Minibinder design against a TusE/DsrC/DsvC family sulfur relay protein

The binder covers a patch of short helices and neighboring loops on a TusE/DsrC/DsvC family sulfur relay protein from Desulfobulbaceae. On this surface, nonpolar and aromatic side chains lie among several lysines and an arginine. The binder is a helical minibinder of 68 residues that meets the patch with its second and third helices and the loop between them.

Target sequence: MATIEHNGKSYNVDEDGFLTKGMEEWDQGWVEYVKSVEGISELTDEHNKVINTLQDYYKKNGIAPMVRILSKTTGFPLKRIYELFPSGPGKGACKMAGLPKPTGCV

Starting binder sequence: GNEIEERAIRIVRERASPKVRELLEEIIEILRKNPDGRAELIDYLLLEFEEEDGDDEEVREAIRRLRQ

In silico complex, binder last:
Amino acid sequence: MATIEHNGKSYNVDEDGFLTKGMEEWDQGWVEYVKSVEGISELTDEHNKVINTLQDYYKKNGIAPMVRILSKTTGFPLKRIYELFPSGPGKGACKMAGLPKPTGCV
Amino acid sequence: GNEIEERAIRIVRERASPKVRELLEEIIEILRKNPDGRAELIDYLLLEFEEEDGDDEEVREAIRRLRQ
């Protein structure tokens, strides 16, 4: 358990860098922090669609979607999701979305 | 090891539908940078195979071997 600082704000993270309180702590500052750590140059409408889809799915189902479901729901091919989030839908997109670390998801 | 995997890949490349073959190539590239996702990505491939190819047991078994 640790704390990270970004632009004057503190976030509580687990040992893998995920928000310990999930979407309750989530804000734009968190998105910008994960953007910088992941080396994403610009957050586009496609990035936001993935994030919103993940958050909406989680709110409805209590778990993150498998990547196949994410791909079909967003309409983005698997390859595109990994282009948008180089660390993948789990370690990258779910982290940015303030979801818990997916078990077995990447 | 590598011989079993290479054989499984060849079977999918030779016998699967174009959509399943294309997905296999994408997964291979993704796994070079993101090796932890193997089980989920191969399960994705298997589900797409079930939708596209139906009853080709040789391809199904090849995909299952790639999961390991």
């Amino acid at each position: 358990m640790a704390t990270i600082e970004h632009n004057g704000k503190s976030y509580n993270v687990d040992e893998d860098g995920f928000l310990t309180k999930g979407m309750e702590e989530w804000d734009q500052g968190w998105v910008e922090y994960v953007k910088s750590v992941e080396g994403i140059s610009e957050l586009t409408d496609e990035h936001n669609k993935v994030i919103n889809t993940l958050q909406d799915y989680y709110k409805k189902n209590g778990i993150a979607p498998m990547v196949r479901i994410l791909s079909k729901t967003t309409g983005f091919p698997l390859k595109r999701i990994y282009e948008l989030f180089p660390s993948g839908p789990g370690k990258g997109a779910c982290k940015m979305a303030g979801l818990p670390k997916p078990t077995g998801c990447v | 090891g590598n011989e079993i995997e290479e054989r499984a890949i060849r079977i999918v490349r030779e016998r699967a539908s174009p959509k399943v073959r294309e997905l296999l190539e994408e997964i291979i590239e993704i796994l070079r940078k993101n090796p932890d996702g193997r089980a989920e990505l191969i399960d994705y491939l298997l589900l797409e195979f079930e939708e596209e190819d139906g009853d080709d047991e040789e391809v199904r078994e090849a995909i299952r071997r790639l999961r390991q």

All structures and effects on binding here are a model's predictions, and none has been measured. Each trial mutates the working design, meaning the best binder so far, and is compared with it.

Trial 1. The binder mutations D36E and E48P are predicted to be strongly deleterious. In the working design, Asp36 in the loop forms a salt bridge with the target's Lys91, and Glu48 in helix 3 pairs with the target's Arg68 and Lys72. The variant cannot be placed reliably on the target. Proline removes a charge and tends to break helices, so it is the likelier cause, although the two mutations are not separated.

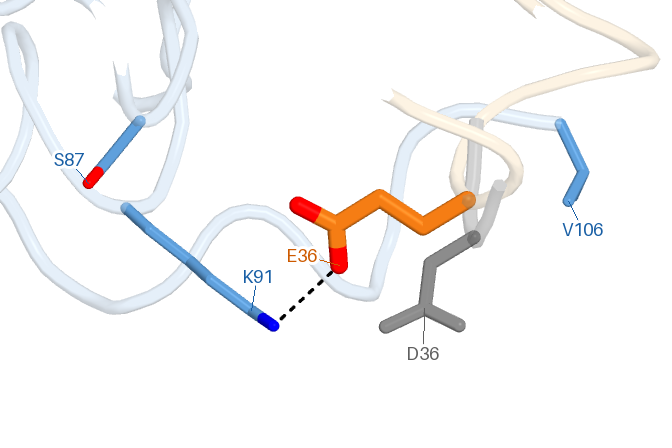
D36E beside target Ser87, Lys91 and Val106, with the old side chain in gray, the new one in orange and target residues in blue. Each close-up shows one of several predicted models, with close polar atoms joined by dashes; a bond that most other predictions lack is treated as absent in the text.

Trial 2. With I30F and E51F, the binder scores far below the working design. Ile30 in helix 2 rests against the target's Leu78 and Tyr82, while Glu51 in helix 3 forms a salt bridge with the target's Arg68. The model finds no convincing binding mode for the variant. A ring may be too bulky at position 30, and at position 51 it cannot replace the negative charge.

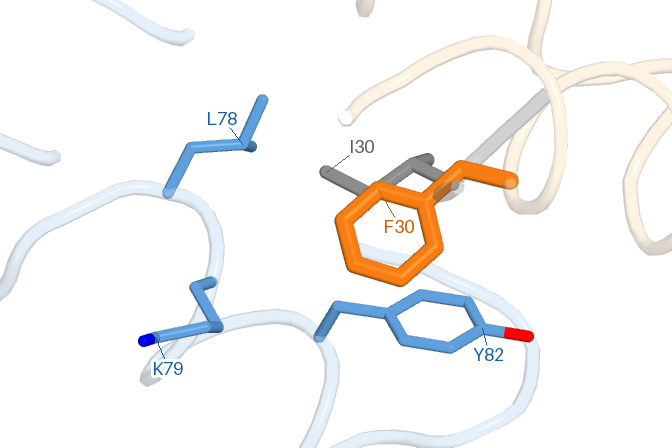
I30F with target Leu78, Lys79 and Tyr82.

Trial 3. K19R together with Y44F is predicted to stabilize the complex. Position 19 in helix 2 makes no lasting target contact as either lysine or arginine. Phe44 in helix 3 keeps the tyrosine's packing against the target's Val67, Arg68, Ser71 and Leu78, but gives up its hydrogen bond to Ser71. The binder's Leu23 also comes into contact with Leu78. A purely nonpolar ring may suit this largely hydrophobic spot better. Both mutations enter the working design.

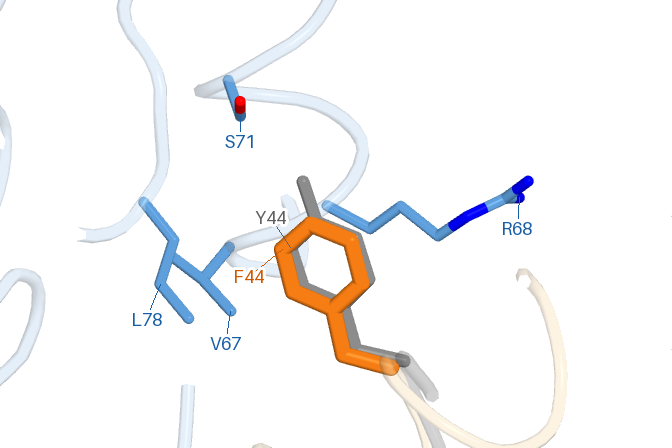
Y44F among target Val67, Arg68, Ser71 and Leu78.

Trial 4. The calculation favors N34H with L47G. In the loop, His34 retains the asparagine's contact with the target's Tyr82 and its hydrogen bond to the Pro86 backbone, and also reaches Ser87. In helix 3, Leu47 lies against the target's Arg68, whereas Gly47 hydrogen-bonds to that residue through its backbone. The binder's Ile27 now touches Leu78 as well. Glycine usually weakens a helix, but here it may make room for the arginine. Either mutation could account for the gain, and both are carried forward.

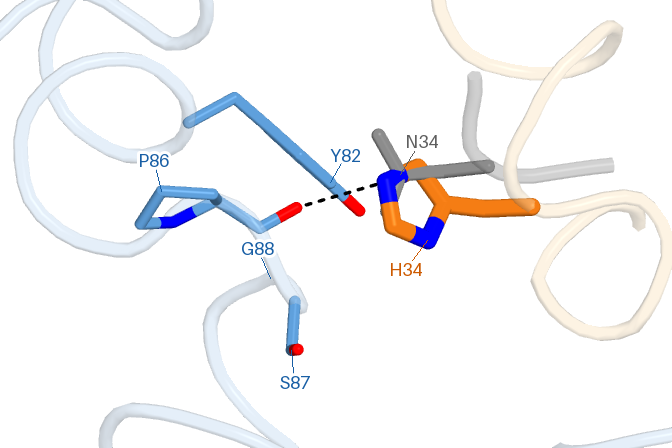
N34H next to target Tyr82, Pro86, Ser87 and Gly88.

Trial 5. H34A and E40W are expected to reduce affinity sharply. Ala34 loses all of the histidine's target contacts. Glu40, in helix 3, lies against the target's Met66 and Val67 and hydrogen-bonds to the Val67 backbone. Trp40 still touches Val67 and extends to Pro102, Cys105 and Val106, but the hydrogen bond and the Met66 contact are gone. The added nonpolar surface apparently cannot make up for the losses at the two positions.

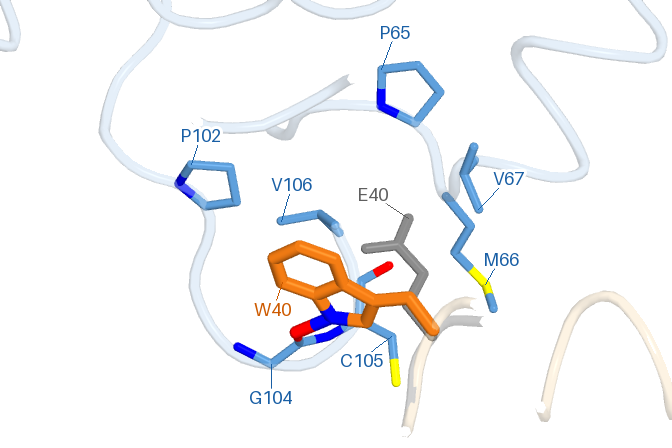
E40W with target Met66, Val67, Pro102, Cys105 and Val106.

Trial 6. The pair A39R and E48L is strongly disfavored by the calculation. Position 39 in helix 3 has no steady contact with the target before or after. Leu48 loses the salt bridges to the target's Arg68 and Lys72 and gains nothing in their place. Since leucine suits a helix, the missing charge is the simplest explanation, though an extra arginine near this basic surface could contribute.

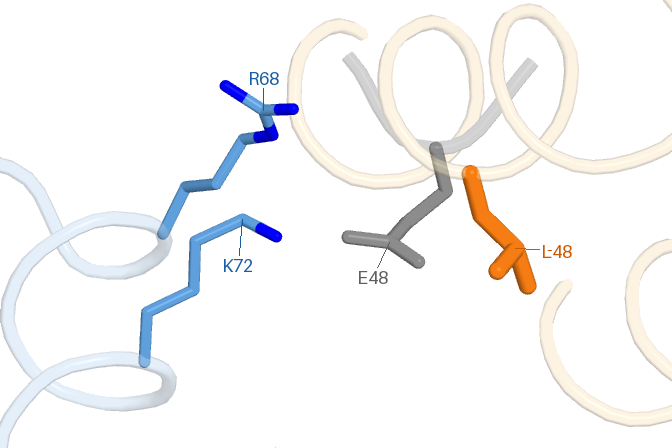
E48L opposite target Arg68 and Lys72.

Trial 7. Combining E40K with E48L is predicted to destabilize the complex severely. The mutations remove both the glutamate that bonds to the target's Val67 backbone and the one that pairs with Arg68 and Lys72. No trustworthy arrangement of the two chains emerges. The binder also becomes more positive, which probably works against it on a patch rich in basic residues.

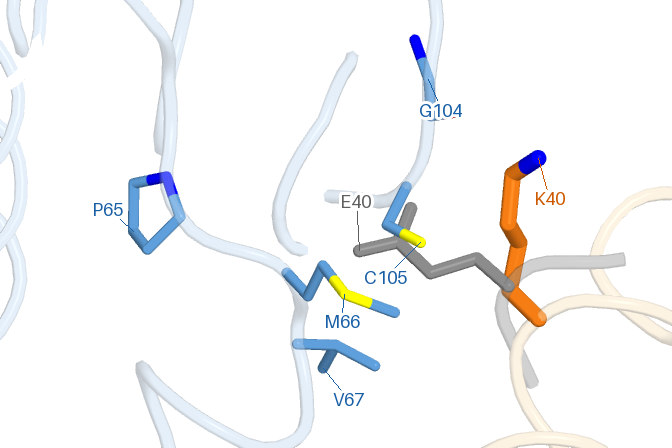
E40K near target Pro65, Met66, Val67, Gly104 and Cys105.

Trial 8. A variant carrying D36E and F44Y scores below the working design. Asp36 pairs with the target's Lys91 and touches Cys105, while the longer Glu36 keeps the salt bridge and leans on Lys91 without the Cys105 contact. Tyr44 restores the hydrogen bond to the target's Ser71, but the binder's Ile27 loses touch with Leu78. That this variant can be placed at all supports proline as the main problem in trial 1.

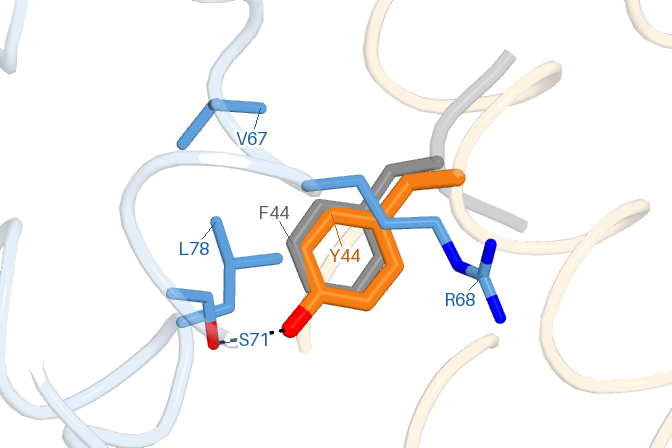
F44Y with target Val67, Arg68, Ser71 and Leu78.

Trial 9. P35T with F44Y is predicted to be deleterious. Loop position 35 has no steady target contact with either side chain. Once more Tyr44 bonds to the target's Ser71, and the binder's Ile27 separates from Leu78. Together with trials 3 and 8, this suggests that accommodating the hydroxyl costs more than its hydrogen bond returns, although position 44 is never changed alone.

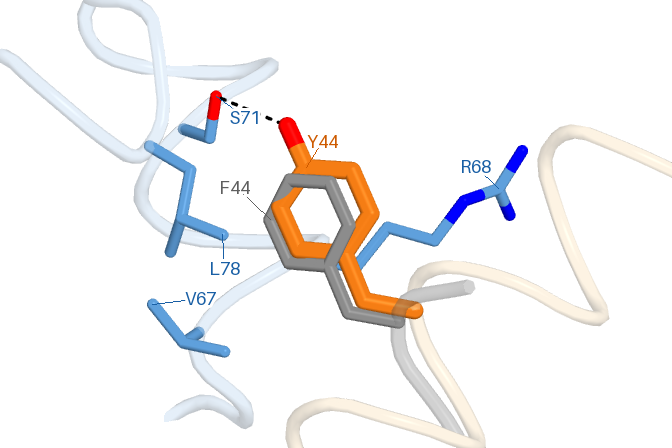
F44Y and the surrounding target residues Val67, Arg68, Ser71 and Leu78.

Trial 10. E26K and E40R are expected to reduce affinity greatly. Glu26 in helix 2 only grazes the target's Leu78 and Lys79, while Glu40 holds the Val67 backbone. The variant's position on the target is too uncertain for contacts to be read. Lys26 would plausibly repel Lys79, and arginine cannot accept a hydrogen bond from a backbone amide as a carboxylate can.

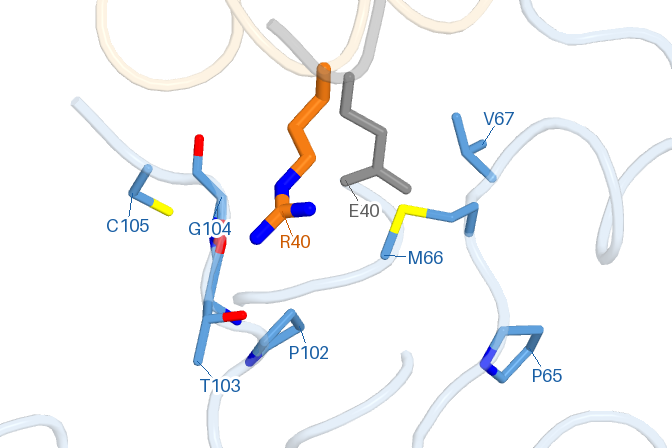
E40R, with the variant laid onto the earlier design's pose, near target Met66, Val67, Pro102 and Cys105.

Trial 11. The calculation strongly disfavors D36V with E51Y. In the working design, Asp36 pairs with the target's Lys91, and Glu51 with both Arg68 and Lys72. Neither replacement can form a salt bridge, and the model yields no dependable complex. As in trial 2, an aromatic residue at position 51 accompanies a large drop, but the loss of Asp36 may matter just as much.

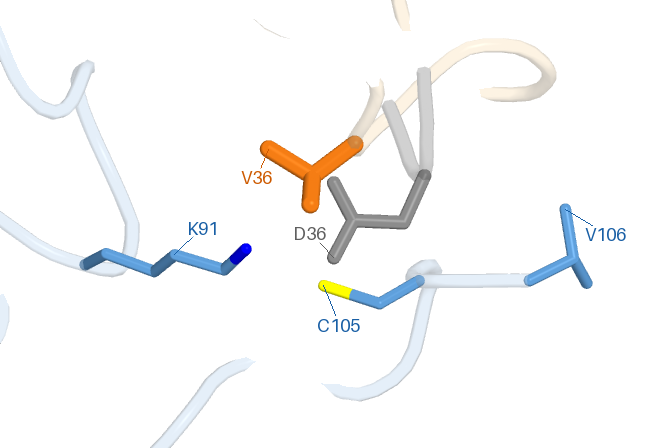
D36V, with the variant laid onto the earlier design's pose, beside target Lys91, Cys105 and Val106.

Trial 12. I30L plus E40D is predicted to be neutral. Leu30 contacts the target's Leu78 and Tyr82 as isoleucine does. Asp40 preserves the packing against Met66 and Val67 and the backbone hydrogen bond, and the binder's Asp43 gains a contact with Met66. Both positions seem to tolerate a change of shape when the chemistry is conserved. The working design stays as it is.

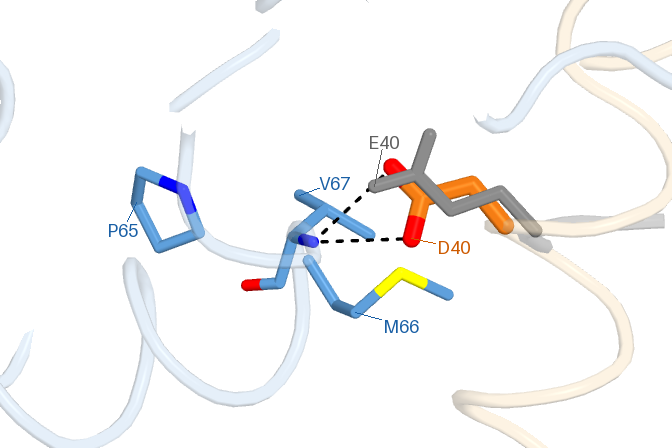
E40D against target Pro65, Met66 and Val67.

Trial 13. With E40M and L41Y, both in helix 3, the design scores far below the working design. Met40 touches the target's Val67, Pro89 and Cys105, but loses Met66 and the backbone hydrogen bond. Tyr41 keeps the leucine's contacts with Leu78 and Tyr82 and adds a hydrogen bond to Tyr82. The binder's Glu26 and Glu29 form new polar contacts with the target's Lys79, while Ile27 leaves Leu78 and His34 leaves Ser87. The larger ring may shift the binder, and the new bonds apparently do not offset what is lost.

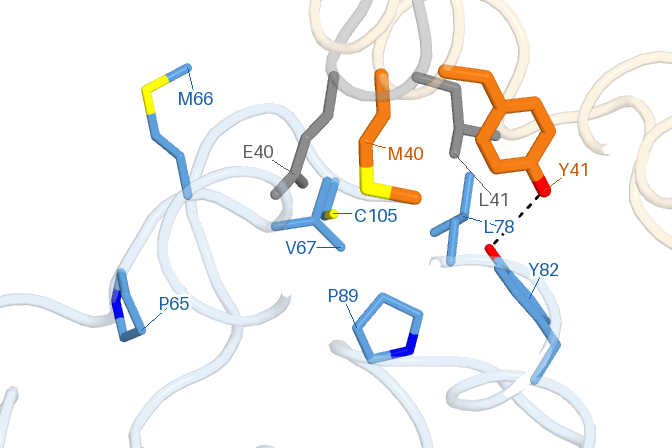
E40M and L41Y with target Met66, Val67, Leu78, Tyr82, Pro89 and Cys105.

Trial 14. I4E and E26D are expected to enhance affinity. Position 4 in helix 1 has no steady target contact in either form. Asp26 settles against the target's Lys79, which the glutamate only brushes. The binder's Arg19 also comes close to the target's Lys72, a pairing of like charges that would not normally help. The contacts explain the gain only in part, and the extra negative charge may complement the basic target. Both mutations join the working design.

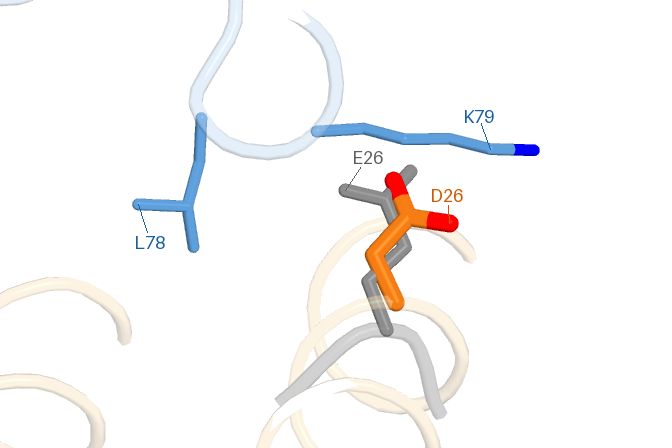
E26D beside target Leu78 and Lys79.

Trial 15. E40K with G47L is predicted to destabilize the complex. Lys40 leaves the target's Met66 and Val67, instead touching Val106 and bonding to its backbone. Leu47 again lies against Arg68, at the expense of the glycine's backbone hydrogen bond. The drop is milder than with E40K in trial 7, which hints that losing Glu48 adds to the damage there, though the working designs differ.

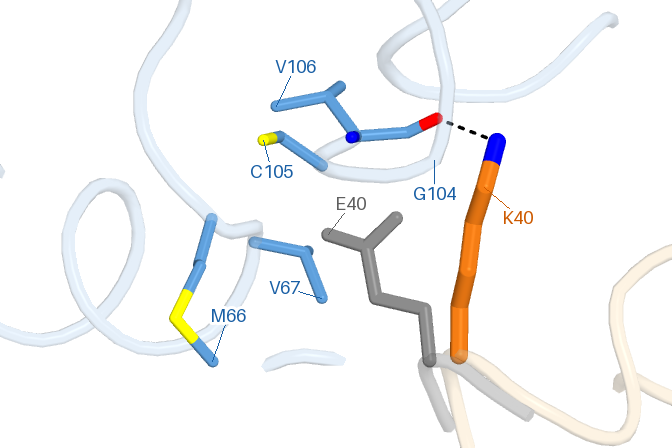
E40K with target Met66, Val67, Gly104, Cys105 and Val106.

Trial 16. The helix 2 mutations L23V and D26Y are disfavored by the calculation. The shorter Val23 no longer reaches the target's Leu78. Tyr26 still contacts Lys79 but offers it no opposite charge. Either the thinner nonpolar packing or the lost acid could explain the result.

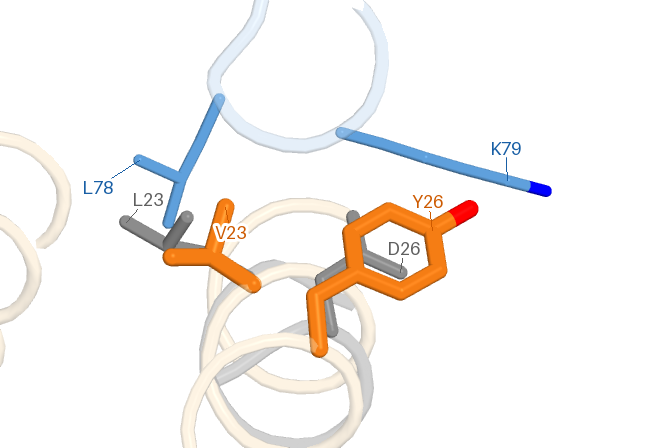
D26Y and L23V with target Leu78 and Lys79.

The best design overall is the one from trial 14, which carries I4E, K19R, E26D, N34H, Y44F and L47G. It scores far above the starting binder, and its interface is predicted with confidence.

Final binder sequence: GNEEEERAIRIVRERASPRVRELLEDIIEILRKHPDGRAELIDFLLGEFEEEDGDDEEVREAIRRLRQ

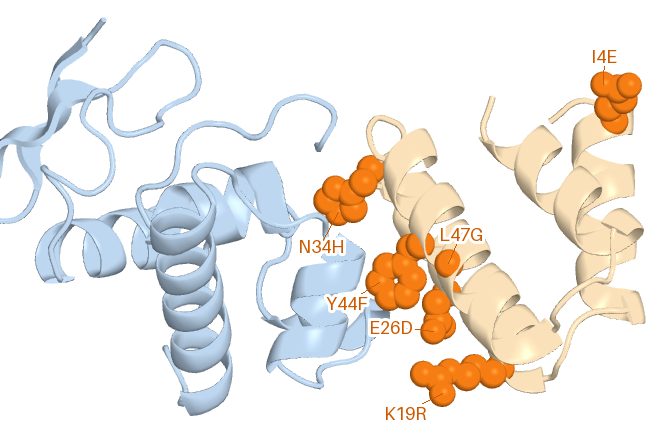
The whole final complex, with the target in pale blue, the binder in pale orange and side chains that differ from the start as orange spheres.

The predictions favor a nonpolar center bordered by acidic residues, though every trial changes two positions, so single preferences are inferences. In the center, the binder's Leu23, Ile27, Ile30, Leu41 and Phe44 gather around the target's Leu78, with Ile30 and Leu41 also meeting Tyr82. Position 44 does best with phenylalanine, and position 30 tolerates leucine as well as isoleucine.

Around this center, the calculation favors Glu48 and Glu51 facing the target's Arg68 and Lys72, Asp36 facing Lys91, and Asp26 beside Lys79. Position 40 does best with glutamate or aspartate, either of which bonds to the target's Val67 backbone. His34 against the target's Tyr82, Pro86 and Ser87, and Gly47 next to Arg68, are favored as a pair.

The predictions argue against replacing the interface acids with basic or nonpolar residues, putting proline in helix 3, introducing aromatic rings at positions 30 and 41, or trimming the side chains at 23 and 34. They also discourage tyrosine at position 44, whose extra hydrogen bond comes with no predicted gain in binding.